Nanobody design against a SiaC family phosphoprotein

The target, a SiaC family regulatory phosphoprotein domain-containing protein from Bacteroidota, has this sequence: MENLYIAPTIRTPEIIFDYAKGELELIGRSIPEHAMQYYTPLFNWIDEYLTKPKANTTLNVKMEYFNTSSSKCVLEIIKKLKKLTENNHQLIVNWYYEEDDIDIKRTGEDFQVLTDFSFQFHGIDDLF

The starting nanobody is: EVQLVESGGGLVQAGGSLRLSCVASGISIKRIRMAWYRQPPGNERDWVATIASPRTNYADSVKGRFTVSRDNAKNTLYLQMNSLEPEDTATYYCWDIQNDIWGQGTLVTVSS

Co-folded model of the target and the binder:
Amino acid sequence: MENLYIAPTIRTPEIIFDYAKGELELIGRSIPEHAMQYYTPLFNWIDEYLTKPKANTTLNVKMEYFNTSSSKCVLEIIKKLKKLTENNHQLIVNWYYEEDDIDIKRTGEDFQVLTDFSFQFHGIDDLF
Amino acid sequence: EVQLVESGGGLVQAGGSLRLSCVASGISIKRIRMAWYRQPPGNERDWVATIASPRTNYADSVKGRFTVSRDNAKNTLYLQMNSLEPEDTATYYCWDIQNDIWGQGTLVTVSS
Repeated sequence: MENLYIAPTIRTPEIIFDYAKGELELIGRSIPEHAMQYYTPLFNWIDEYLTKPKANTTLNVKMEYFNTSSSKCVLEIIKKLKKLTENNHQLIVNWYYEEDDIDIKRTGEDFQVLTDFSFQFHGIDDLF
Repeated sequence: EVQLVESGGGLVQAGGSLRLSCVASGISIKRIRMAWYRQPPGNERDWVATIASPRTNYADSVKGRFTVSRDNAKNTLYLQMNSLEPEDTATYYCWDIQNDIWGQGTLVTVSS
């Protein structure tokens, strides 16, 4: 299975999905004009990953900002990956936020409730 | 005021090499996320490489031929381009991703 790398743009995050390590990262800003279209390759990669997952999977969410449509797509990513826990595979969700950005932290807390899955929160002073 | 200034572009024969420089002023480039992009004539900007300590990522079309590096003492980002092909002809830009600042670009023309 090939890795997925998508370079950052002014409006879209850097995507680093590493199959061999079971490490998935989203980094930066997400304000695409068509969020579902942007995120579809990520959904497709994750759906394939779930057929042959690693024993341990880590999702790192390092978002500087995302609009409402992107946040729905990120929530869907987490819901898809939560299926790993139903089949004796481990999932860790690391939610990064800048210490003075209450909106990003609050979004992570809301997503934790909506997915019924505990995240690890990392407050960072100069994440970006 | 943050500014990025690219240089080192020019005309080169296929198979040749060039090194591009991107000199930053008004901010330290140490450990910040930066990228190289290129715009072929009449086309949109294409991603070339991203550097974010400790990792560097490259577009498939340039892997093994191009290398990004930075010199913190000179506050300069480099793009070493080897085995150049006519398809590498483009204006090359550096991008400070953190501050959303672009340079003015430097033209690279690769003749066959």

The site comprises target strand residues Y5, E14, I16 and I27 and loop residues A7, P8, T9, I10, G28, R29, E64 and F128. Numbering runs sequentially along each chain, with no antibody scheme. All structures and mutation effects come from a prediction model, and nothing is measured. Each variant is built from and compared with the parent, meaning the best design so far. Mutations are always in the nanobody.

The first variant combines R33K in CDR1 with D100M in CDR3. R33 forms a salt bridge with target E14 and lies against target I27, while D100 touches target I10. Seemingly, predicted affinity is lower than the parent's. The model cannot place the variant reliably. Lysine keeps the charge but lacks arginine's flat guanidinium group, though either mutation could be responsible.

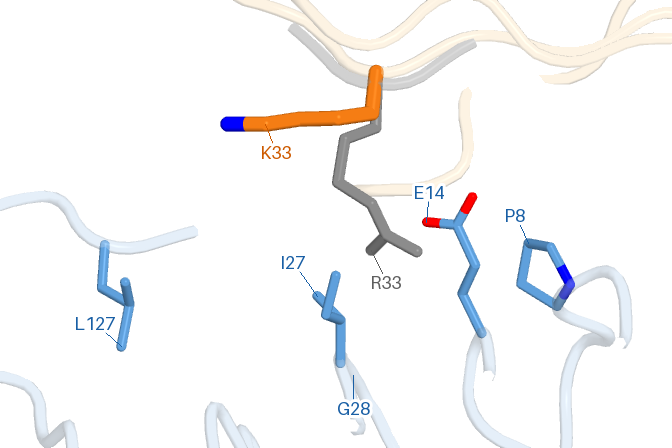
R33K overlaid on the parent's pose near target E14 and I27, with the old side chain gray, the new orange and target residues blue. Only one of the repeated predictions is pictured each time, with dashes for its possible hydrogen bonds; the description keeps to bonds found in a majority of the models.

D100S alone shortens the side chain beside target I10 and removes its charge. We'd expect binding to be weaker than the parent's. No dependable pose emerges, and one contact with isoleucine does little to explain a preference for aspartate.

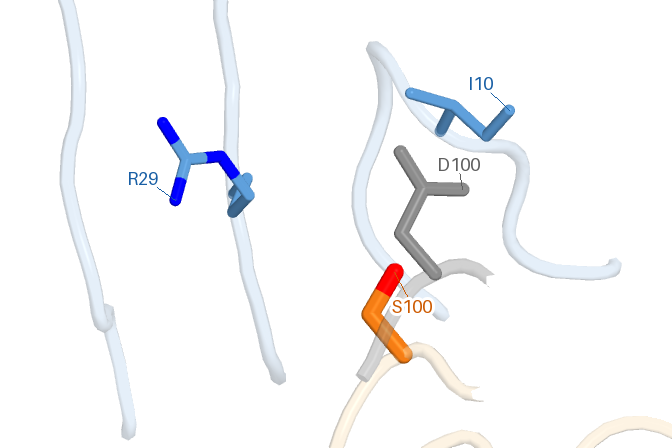
D100S with target I10 and R29.

Next, R55M in CDR2 joins D100G. R55 pairs with target E14 and E25 and leans on target I16, and D100 meets target I10. With both mutations present, the hold on the target is predicted to loosen. Placement is uncertain. Methionine cannot form salt bridges and glycine offers no side chain, so both may contribute.

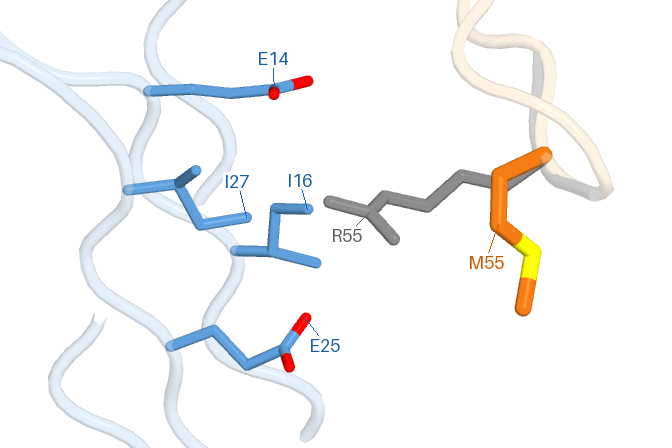
R55M on the parent's pose, with target E14, I16 and E25.

R55S by itself puts a small hydroxyl side chain where arginine reaches those two target glutamates. Computed affinity appears lower than the parent's, and the binding mode is unresolved. In this parent, the salt bridges probably help secure CDR2.

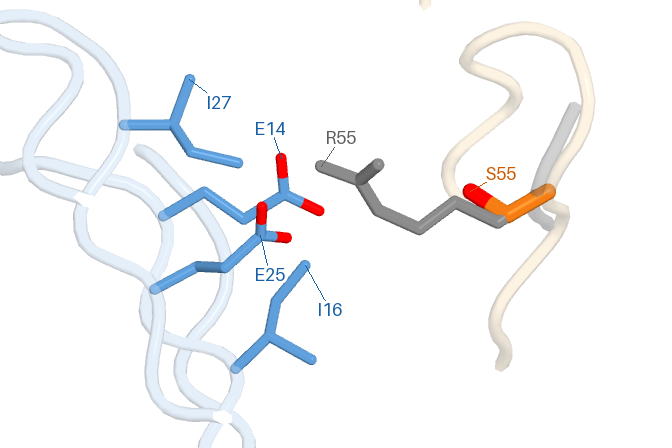
R55S on the parent's pose, with target E14, I16 and E25.

N57D changes a CDR2 residue that rests on target Y5. We'd expect weaker binding than the parent's. The model finds no convincing arrangement. The shape hardly changes, so the likely problem is the negative charge near target E14.

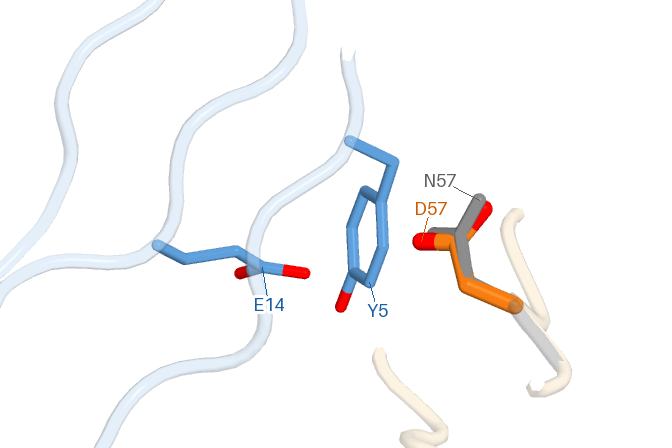
N57D on the parent's pose, with target Y5 and E14.

W95Y replaces the CDR3 tryptophan that lies across target P8, T9 and I10. With tyrosine here, the grip is predicted to loosen. The pose is unreliable, and a single ring may cover too little of this loop.

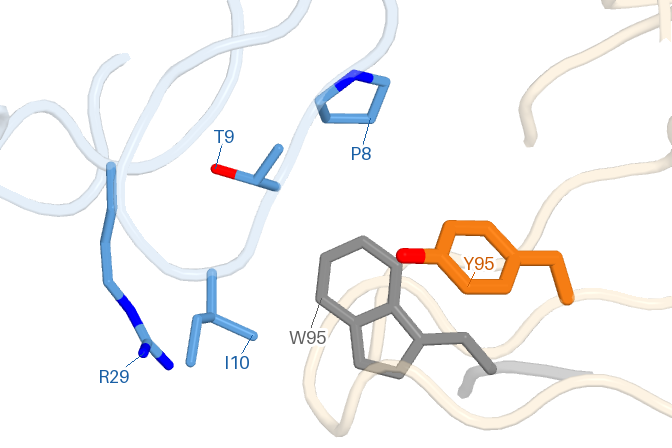
W95Y with target P8, T9 and I10.

K30S, A52G and N57H come together. K30 and A52 have no lasting target contact, while N57 touches target Y5. Predicted affinity is higher, and this variant becomes the parent. H57 reaches both target Y5 and I16, whereas S30 and G52 still make no consistent contact. Elsewhere, nanobody T50 now meets target P8, and nanobody I97 and Q98 gain backbone hydrogen bonds to target R29. The histidine ring plausibly fills the space better, but the three mutations share the credit.

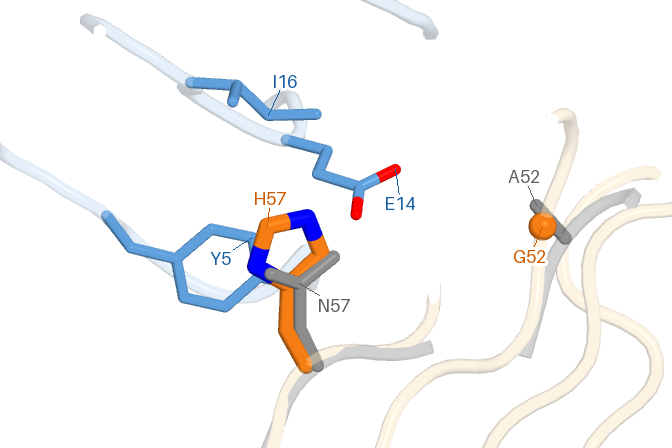
N57H and A52G with target Y5, E14 and I16.

R33N is paired with T50H. R33 engages target E14 and I27, and T50 in CDR2 hydrogen-bonds to target Y5 and touches target P8. We'd expect much weaker binding than the parent's. The model settles on no pose. Asparagine gives up the salt bridge, and histidine may crowd the space threonine fits.

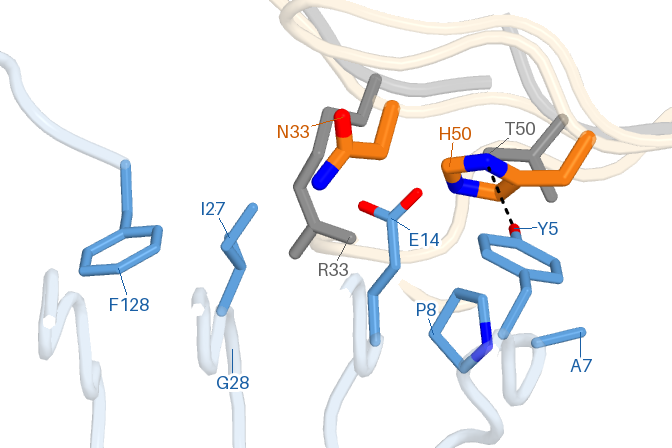
R33N and T50H with target Y5, P8, E14 and I27.

Q98G removes a CDR3 side chain that hydrogen-bonds to target E64 and lies against target F128, at a position whose backbone bonds to target R29. The hold is predicted to tighten, and Q98G is carried forward. G98 only grazes those three residues, and nanobody T50 loses its contact with target P8. The contacts don't explain the gain, though glycine may let the loop adopt a more comfortable shape.

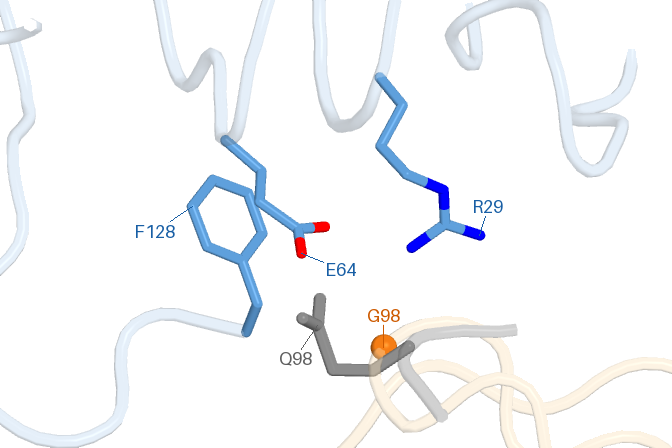
Q98G with target R29, E64 and F128.

R33K returns, now with I97K. R33 holds target E14 and I27, while I97 in CDR3 sits against target P8 and bonds through its backbone to target R29. Modelled affinity is far lower than the parent's, with no trustworthy pose. Besides any cost of losing arginine, K97 may bring an unwelcome charge to a nonpolar contact near target R29.

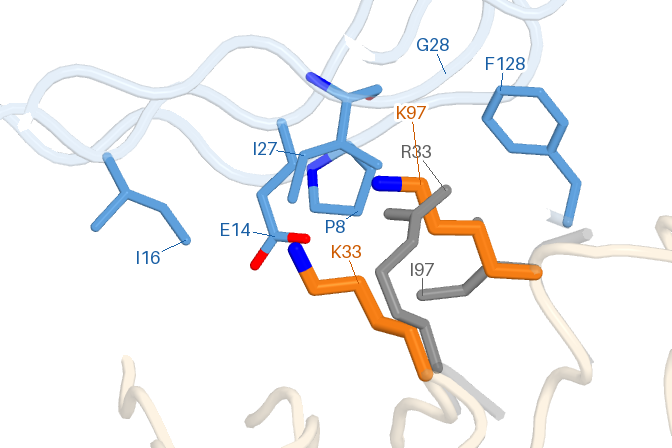
R33K and I97K on the parent's pose, with target P8, E14 and I27.

The next variant carries H57R, I97V and N99R. H57 contacts target Y5 and I16, I97 contacts target P8 and R29, and N99 has no regular partner. We'd expect binding to be much weaker than the parent's. The complex is poorly defined. Arginine may fit badly in histidine's place and valine may reach target P8 less well, but the effects cannot be separated.

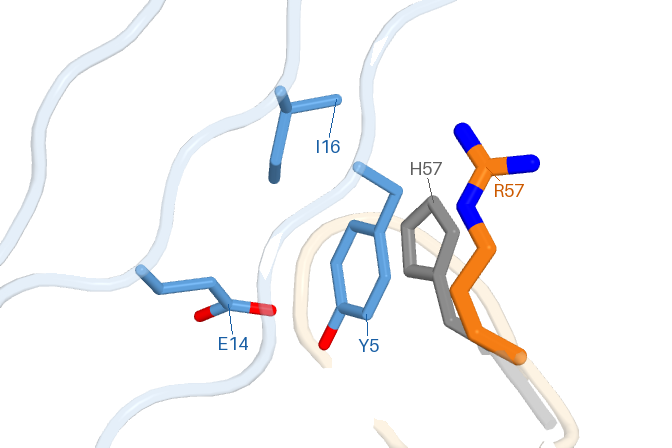
H57R with target Y5, E14 and I16.

R33F and R55Y exchange two arginines for aromatics. R33 still pairs with target E14, but R55 in this parent pairs with target E23 and sits near the like charge of target K21. The hold is predicted to loosen greatly. No clear pose results. Neither ring can form a salt bridge, and losing the one to target E14 is a plausible cause.

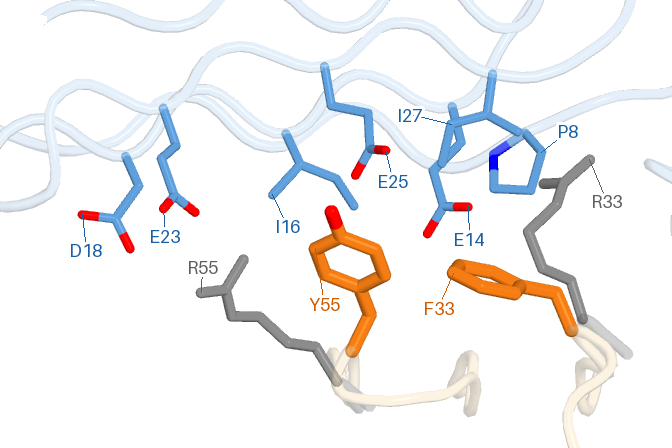
R33F and R55Y on the parent's pose, with target E14, E23 and I27.

H57S alone removes the ring lying against target Y5 and I16. Predicted affinity falls far below the parent's, and placement becomes doubtful. This isolates position 57 as important, probably because serine is too small to supply the same packing.

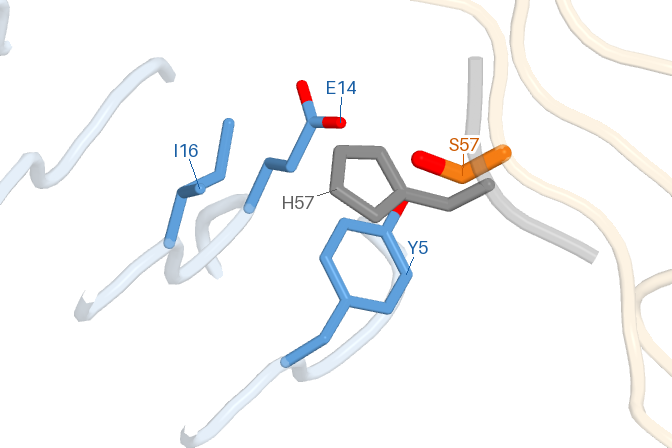
H57S with target Y5, E14 and I16.

H57F, W95I and D100L place hydrophobic residues where the parent meets target Y5 and I16, target P8 through I10, and target I10, respectively. We'd expect far weaker binding than the parent's. The model cannot dock it with confidence. Hydrophobicity alone seems insufficient, and the loss of tryptophan's broad face is one suspect among three.

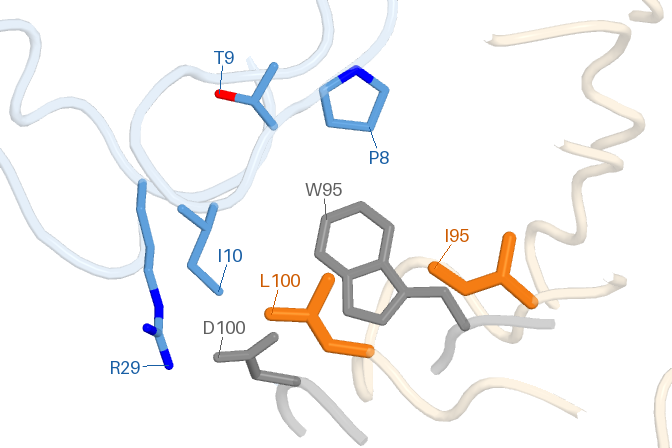
W95I and D100L with target P8, T9 and I10.

R33G comes with G98R. R33 engages target E14 and I27, and G98 lightly brushes target R29, E64 and F128. With this pair, the grip is predicted to loosen sharply. The pose is again uncertain. Glycine removes the salt bridge, and R98 may add unwanted bulk and charge beside target R29.

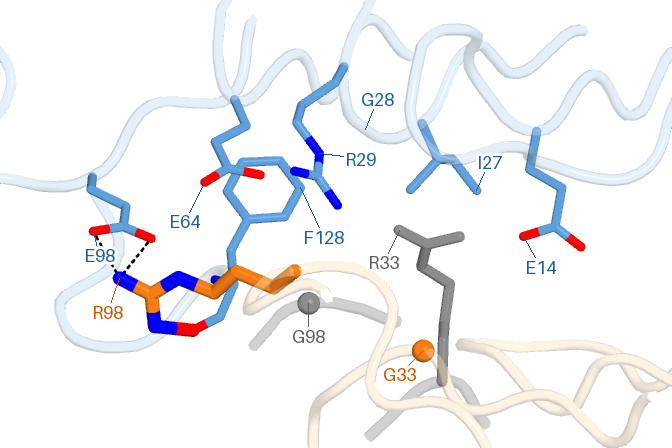
G98R and R33G with target E14, I27, R29, E64 and F128.

H57N restores the starting residue against target Y5 and I16, while G98M adds a side chain where glycine skims target F128. Computed affinity is far lower than the parent's. N57 keeps target Y5 but loses target I16, and M98 rests on target F128. Nanobody S53 gains a hydrogen bond to target E14, and nanobody P54 meets target I16. These additions apparently fail to make up for losing the ring, the glycine or both.

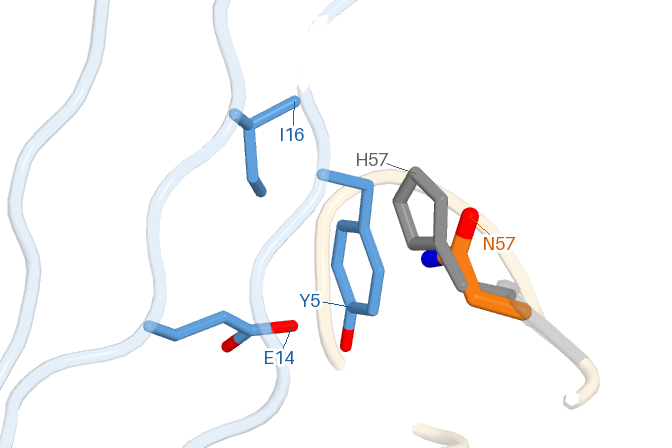
H57N with target Y5, E14 and I16.

S30K and G98Q both restore starting residues. S30 has no stable contact, and G98 is only just in touch with target R29, E64 and F128. We'd expect much weaker binding than the parent's. K30 finds no steady partner, while Q98 lies on target F128 and hydrogen-bonds to its backbone. The contacts don't account for the drop, which agrees with the earlier preference for glycine, although K30 may contribute.

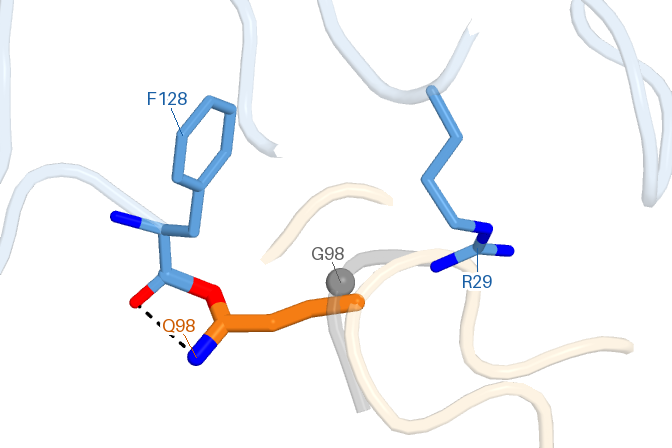
G98Q with target R29 and F128.

R55T is combined with N99R. R55 sits between attraction to target E23 and repulsion from target K21, and N99 has no persistent contact. The hold is predicted to tighten, and both mutations are kept. T55 just brushes target I16, and R99 just brushes target F128. Arginine at 55 may be dispensable now that it no longer pairs with target E14 and E25, but neither mutation is tested alone.

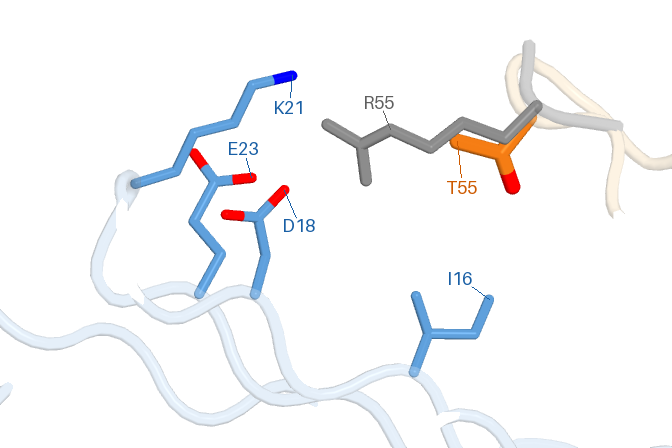
R55T with target I16, K21 and E23.

This variant is the best overall, carrying K30S, A52G, R55T, N57H, Q98G and N99R. Its predicted binding is far better than the starting design's, with moderate confidence in the interface. Its sequence is: EVQLVESGGGLVQAGGSLRLSCVASGISISRIRMAWYRQPPGNERDWVATIGSPTTHYADSVKGRFTVSRDNAKNTLYLQMNSLEPEDTATYYCWDIGRDIWGQGTLVTVSS

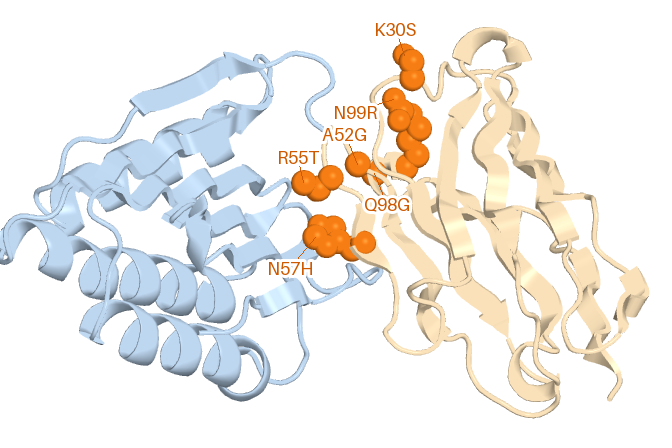
The final complex, with the target pale blue, the nanobody pale orange and side chains that differ from the start as orange spheres.

The predictions favor a nanobody with arginine at 33 to meet target E14 and I27, though that residue is only ever changed alongside others. They favor histidine at 57 against target Y5 and a broad tryptophan at 95 over target P8, T9 and I10. Nanobody I97 adds nonpolar contact with target P8, and in the final model both it and G98 make backbone hydrogen bonds to target R29. Nanobody T50 hydrogen-bonds to target Y5, while framework W47 covers target Y5 and A7 and framework Y37 bonds to the backbone of target P8.

The predictions also favor glycine at 98 and keeping aspartate at 100, for reasons the contacts leave unclear. Position 55 seems to depend on context, needing arginine while it reaches target E14 and E25 but accepting threonine later, alongside R99. The changes to avoid are an acidic or small residue at 57, a smaller side chain at 95, and bulk at 98, even when it adds contacts.